A nanobody against a plasmid stabilization protein

How does a binder cover greasy side chains without stranding the charged ones beside them? That is the problem on this plasmid stabilization protein from Gammaproteobacteria, where helices and a strand mix leucines and a tryptophan with glutamates and arginines. All structures here are computed, and every verdict on binding is a prediction drawn from them.

The target: MQIEWLGKALNNLEEEISYIANDDPETARVVLQRIHDSLVLLRDNPALGQPGRIHGTRELIVPNTRYLIPYRVKPQIQQIQILRLFHTSRKLPKRW

The starting nanobody, our first lead: EVQLVESGGGLVQAGGSLRLSCVASGINFSRYLNAWYRQPPGNERDWVATIFLSSPLEADSVKGRFTVSRDNAKNTLYLQMNSLEPEDTATYYCWDGDNNIWGQGTLVTVSS

The two are predicted to dock like this:
Amino acid sequence: MQIEWLGKALNNLEEEISYIANDDPETARVVLQRIHDSLVLLRDNPALGQPGRIHGTRELIVPNTRYLIPYRVKPQIQQIQILRLFHTSRKLPKRW
Amino acid sequence: EVQLVESGGGLVQAGGSLRLSCVASGINFSRYLNAWYRQPPGNERDWVATIFLSSPLEADSVKGRFTVSRDNAKNTLYLQMNSLEPEDTATYYCWDGDNNIWGQGTLVTVSS
Repeated sequence: MQIEWLGKALNNLEEEISYIANDDPETARVVLQRIHDSLVLLRDNPALGQPGRIHGTRELIVPNTRYLIPYRVKPQIQQIQILRLFHTSRKLPKRW
Repeated sequence: EVQLVESGGGLVQAGGSLRLSCVASGINFSRYLNAWYRQPPGNERDWVATIFLSSPLEADSVKGRFTVSRDNAKNTLYLQMNSLEPEDTATYYCWDGDNNIWGQGTLVTVSS
């Protein structure tokens, strides 16, 4: 299956990585690599995450980070849609 | 065969510029994670720059001087290197994070 980053998820990623990189580009690189490695696993196993808070979604916890990735599997078009990137120390919205 | 081929290296005077290219064959670059690393003579391989989707990220040692970019239509990763210094002398390696594939490297020598 192919990973597709939706617009809001792209914005989340850019904001988080820019925030980290302002202080430490090496840490930003490591976080990006951890996010990427988790998505490689997800591509091979779409059920890797747990059932999400919003119906029809699943949530992937990125190991050794504080990030949570809500996603949706669209088997008919062979896509896994990345819906958001959340930092787990923040209050997560009930709808997004 | 799947491979990454770097080009554009060579001998350049301090203060000069070079543009490195990395062309993928046998696969397409993903639009996710690609990077440049470099290995100075007798030293470990160091991170230079990363591009994730359309977002570039450069190491502090090259920030403001080097720019990473990717052209998906040409299946090519670029590194624009400006204001080169002798300390930038290294073999530069292209990396595709999605497949964990490395190029064979291109040598950049910066002389005084």

Numbering runs sequentially along each chain, not by an antibody scheme. Every edit is to the binder.

1. How do tyrosine in place of Glu58 and glutamine in place of Asp98 affect the binder? The variant is predicted to outperform the start, and becomes the current lead. The pose shifts, and position 98, in CDR3, trades a hydrogen bond with the target's His36 for one with its Ile3 backbone. The binder's Tyr32 takes over His36, while Tyr58, in CDR2, makes no lasting contact. Credit cannot yet be divided.

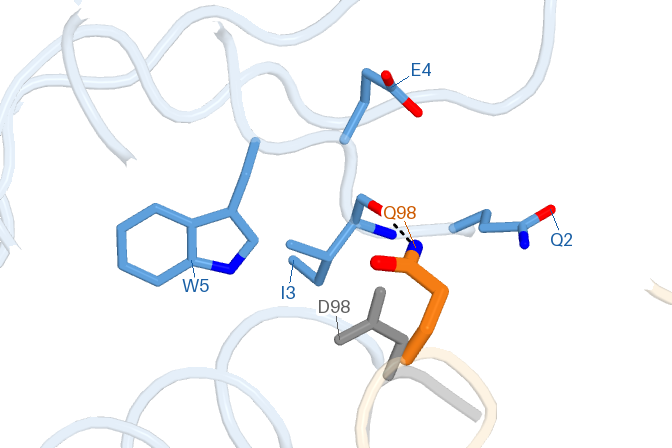
Glutamine in place of Asp98 near target Gln2, Ile3, Glu4 and Trp5, with the old side chain gray, the new orange and the target's residues blue. The close-ups each come from a single predicted structure, whose polar contacts are dashed; the text counts only contacts that most of the models share.

2. With arginine in place of Ser55 and phenylalanine in place of Leu57, how well is it predicted to bind? Far less well. In CDR2, position 55 leaves the target's Glu14 for Ala21, and Phe57 rests on target Ala28 and Arg29. The binder's Asp60 ends up near the target's Glu26, so repulsion may contribute.

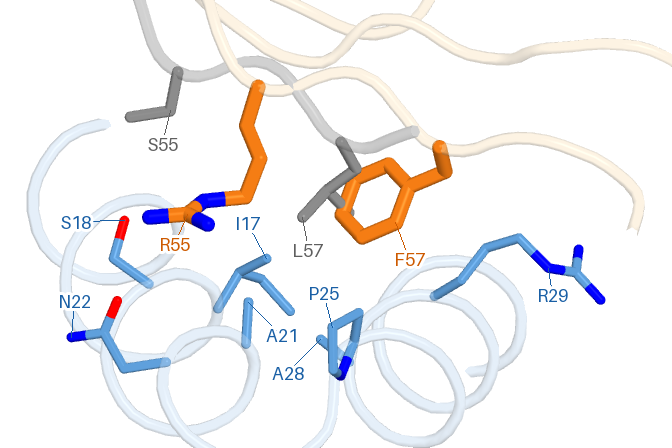
Arginine in place of Ser55 and phenylalanine in place of Leu57, near target Ala21, Ala28 and Arg29.

3. Is aspartate in place of Gln98 worth synthesizing? No, it is expected to bind much worse. Position 98 returns from the target's Ile3 backbone to His36, and the binder's Tyr32 loses its bond there. Since Tyr58 remains, glutamine appears important to the earlier gain, perhaps through its longer, neutral side chain.

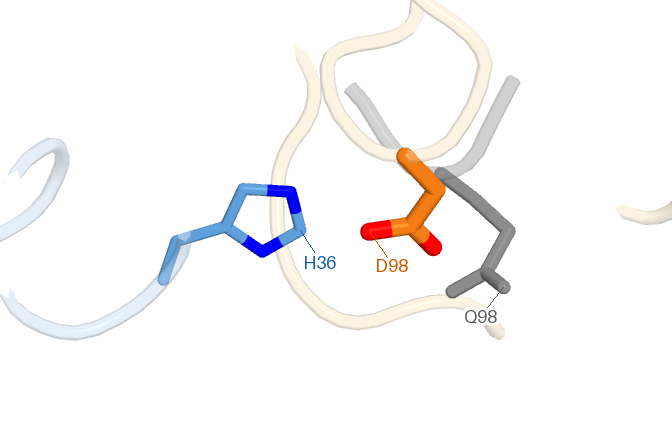
Aspartate in place of Gln98, with target His36.

4. What should serine in place of Gly97 do to predicted binding? Probably weaken it greatly. Either residue only grazes the target's His36, but the binder's Tyr32 and Gln98 both lose their hydrogen bonds. CDR3 may need glycine's backbone freedom here.

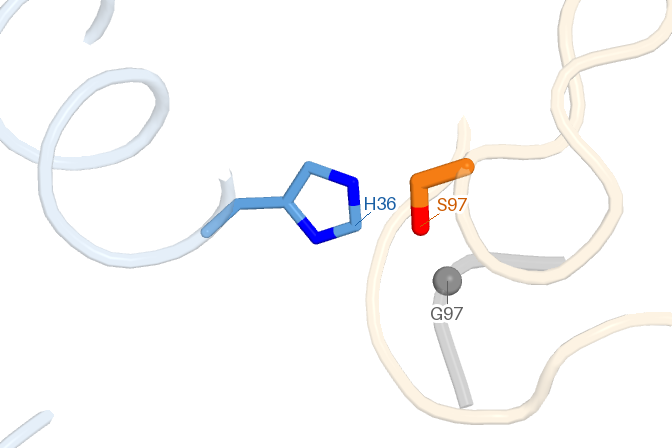
Serine in place of Gly97, with target His36.

5. Would we regret ordering proline in place of Leu33? Probably; predicted binding gets far worse. This CDR1 position keeps the target's Leu32 but exchanges His36 for Leu13. New hydrogen bonds elsewhere do not compensate, perhaps because proline lacks leucine's reach and constrains the backbone.

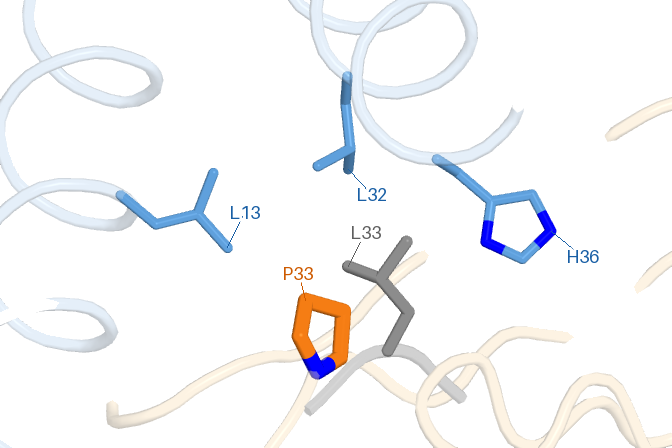
Proline in place of Leu33, with target Leu13, Leu32 and His36.

6. How do glycine in place of Arg31 and asparagine in place of Tyr32 compare with the current lead? They are predicted to underperform it. Arg31 only brushed the target, but Tyr32 lay against its Trp5 and Leu13 and bonded to His36. Both replacements merely skim His36 in a different pose, and neither can be blamed alone.

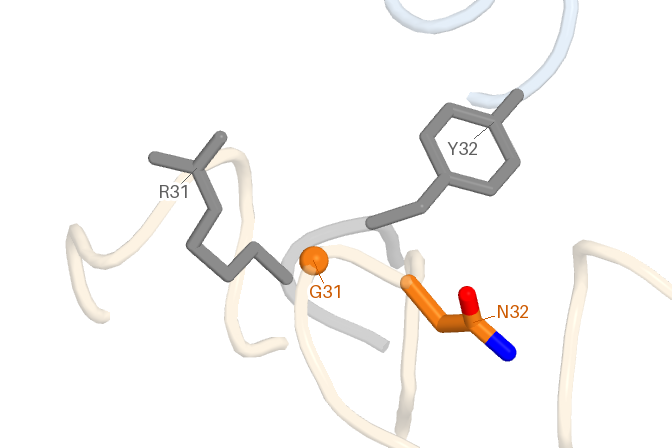
Glycine in place of Arg31 and asparagine in place of Tyr32, with no target residue near enough to draw.

7. After glutamine in place of Tyr32 and aspartate in place of Gln98, how well is it expected to bind? Far less well. The pose changes, and the bonds to the target's His36 and Ile3 give way to glancing contacts. Asp98 is costly by itself, so this says little about position 32.

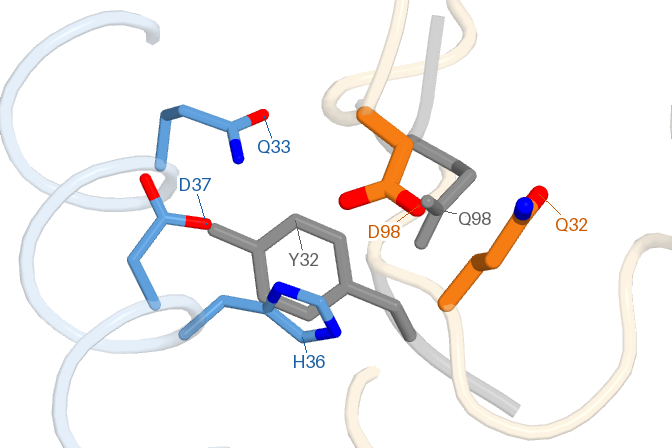
Glutamine in place of Tyr32 and aspartate in place of Gln98, near target Gln33, His36 and Asp37.

8. Is tryptophan in place of Leu33 worth making? No, it is predicted to bind much worse. Leucine nestles against the target's Leu32 and His36, whereas this variant cannot be placed reliably. The double ring may be too bulky.

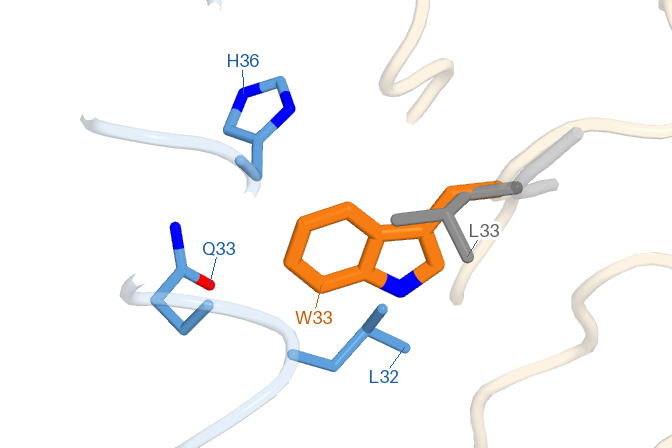
Tryptophan in place of Leu33, with target Leu32, Gln33 and His36.

9. What would you expect from lysine in place of Arg31 and aspartate in place of Phe52? Modelled binding is much weaker, and no dependable pose emerges. Phe52, in CDR2, covered the target's Leu13, Glu14, Ile17 and Leu32. Putting an acid against greasy residues and another acid is the likelier culprit, though the edits are not separated.

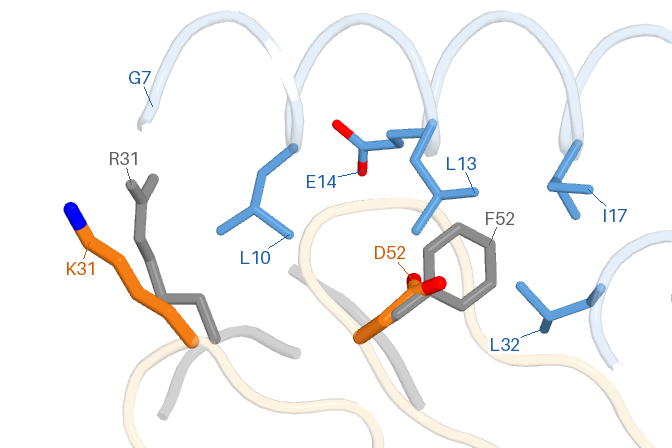
Lysine in place of Arg31 and aspartate in place of Phe52, near target Leu10, Leu13, Glu14, Ile17 and Leu32.

10. Would we regret isoleucine in place of Ser55? No, predicted binding improves, and this becomes the current lead. Serine's hydrogen bond to the target's Glu14 gives way to packing against Leu13, Glu14 and Ile17, so burying nonpolar surface seems worth more. As the pose shifts, the binder's Tyr32 loses its bond to target His36 and the Leu33 backbone gains one.

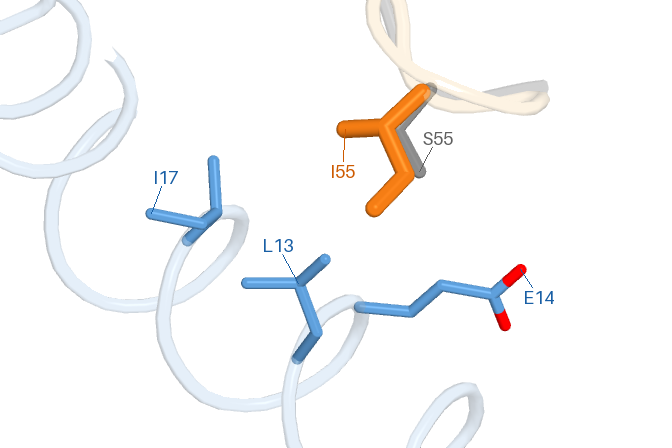
Isoleucine in place of Ser55, with target Leu13, Glu14 and Ile17.

11. How do phenylalanine in place of Leu53 and glutamate in place of Leu57 affect the binder? The variant is expected to fall far short of the current lead. In a different pose, position 53 leaves the target's Trp5 and Leu10 for Glu14. Position 57 keeps target Arg29 but loses Ile17, Ala28 and Leu32, a patch that plausibly disfavors charge.

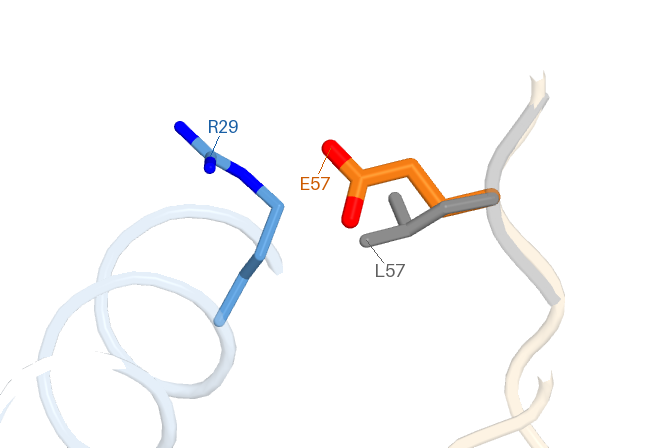
Glutamate in place of Leu57, with target Arg29.

12. With phenylalanine in place of both Leu33 and Leu53, how well is it predicted to bind? Far less well. Leu33 sat against the target's Leu32, Gln33 and His36, and Leu53 against Trp5 and Leu10; now no trustworthy pose is found. Crowding at 33 would echo the tryptophan result.

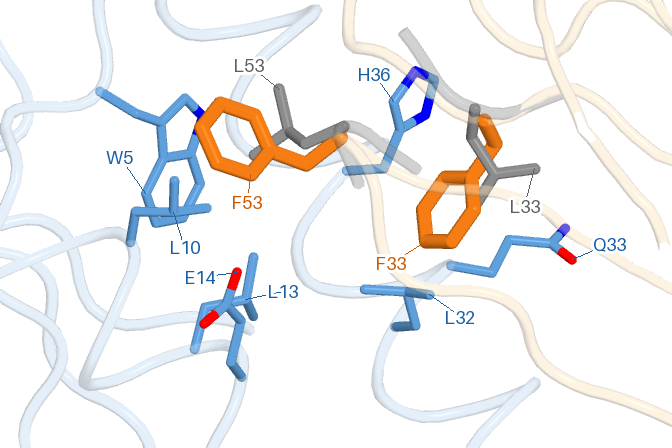
Phenylalanine in place of Leu33 and Leu53, near target Trp5, Leu10, Leu32 and His36.

13. Is lysine in place of Pro56 worth synthesizing? Yes, it is predicted to bind better, and it becomes the current lead. Neither residue holds a contact with the target, but neighboring Ile55 now reaches the target's Leu32. Removing proline may let CDR2 settle, though the contacts do not establish that.

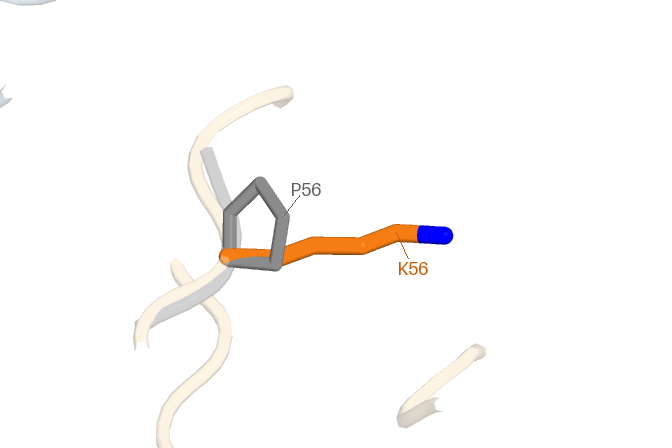
Lysine in place of Pro56, with no target residue near enough to draw.

14. What should phenylalanine in place of Leu53 do alone? Probably nothing much to computed binding, so the current lead stays. The ring covers the target's Trp5 and Leu10 as leucine does, although the binder's Ile55 and Asp60 lose some packing. This tolerance points to Glu57 and Phe33 as the trouble in the earlier pairs.

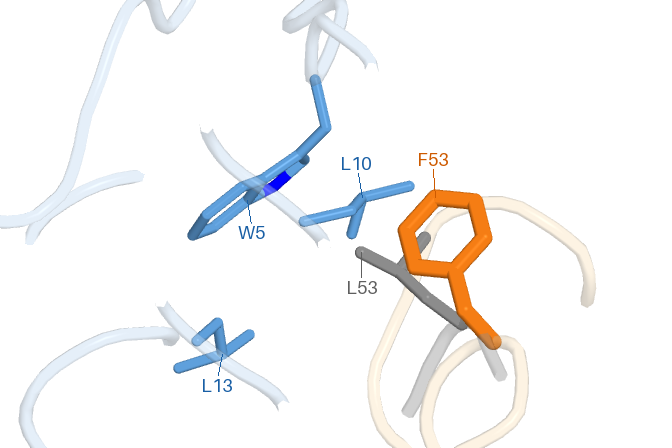
Phenylalanine in place of Leu53, with target Trp5, Leu10 and Leu13.

15. Would we regret glycine in place of Tyr32 and serine in place of Thr50? Not really; predicted binding looks unchanged, and the current lead stays. Position 50, in CDR2, hardly meets the target either way. Tyr32 gives up packing on the target's His36, Val40 and Arg43, plus a hydrogen bond to Arg43. The contacts do not explain why this costs so little.

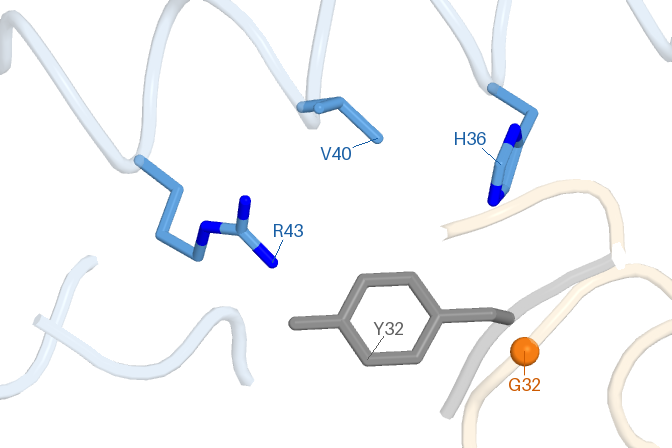
Glycine in place of Tyr32, with target His36, Val40 and Arg43.

16. How does histidine in place of Leu33 compare with the current lead? It is predicted to underperform by a wide margin. Histidine keeps the target's Leu32 but loses Gln33 and His36, including the backbone hydrogen bond. A flat, polar ring seems a poor substitute for leucine's branched hydrocarbon.

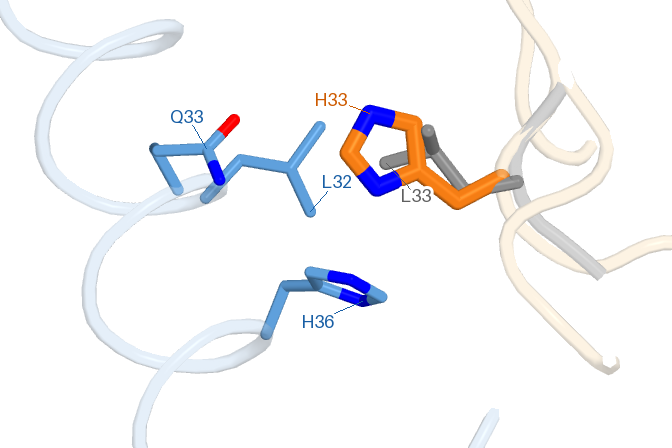
Histidine in place of Leu33, with target Leu32, Gln33 and His36.

The best design is variant 13, carrying Ile55, Lys56, Tyr58 and Gln98. Its modelled interface is confident, and it is predicted to bind far better than the start.

Its sequence: EVQLVESGGGLVQAGGSLRLSCVASGINFSRYLNAWYRQPPGNERDWVATIFLSIKLYADSVKGRFTVSRDNAKNTLYLQMNSLEPEDTATYYCWDGQNNIWGQGTLVTVSS

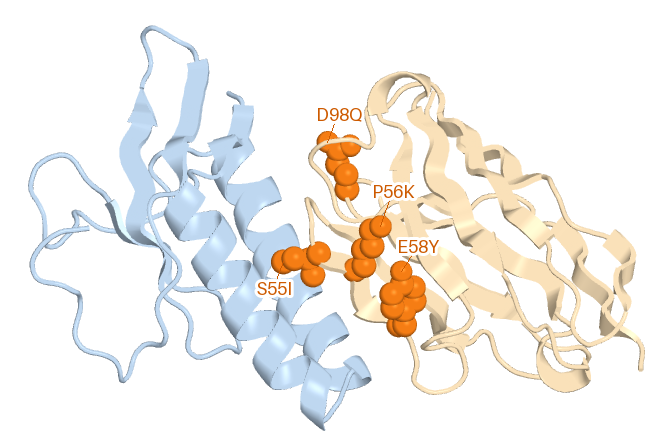
The final complex, with the target pale blue, the binder pale orange and side chains that differ from the start as orange spheres.

So what does this target want? The predictions favor a nonpolar CDR2, with Phe52, Leu53, Ile55 and Leu57 covering the target's Trp5, Leu10, Leu13, Ile17 and Leu32. They favor leucine at binder position 33, against target Leu32, Gln33 and His36, along with glycine at 97 and lysine over proline at 56. Polar groups suit the rim: in the final model, the binder's Gln98 bonds to target Arg43, and its Arg31 pairs with target Glu4. Position 53 accepts phenylalanine, and Tyr32 appears dispensable in the final pose. The predictions argue against rings at 33, aspartate at 98 and, on evidence from paired edits only, charges at 52, 55 or 57.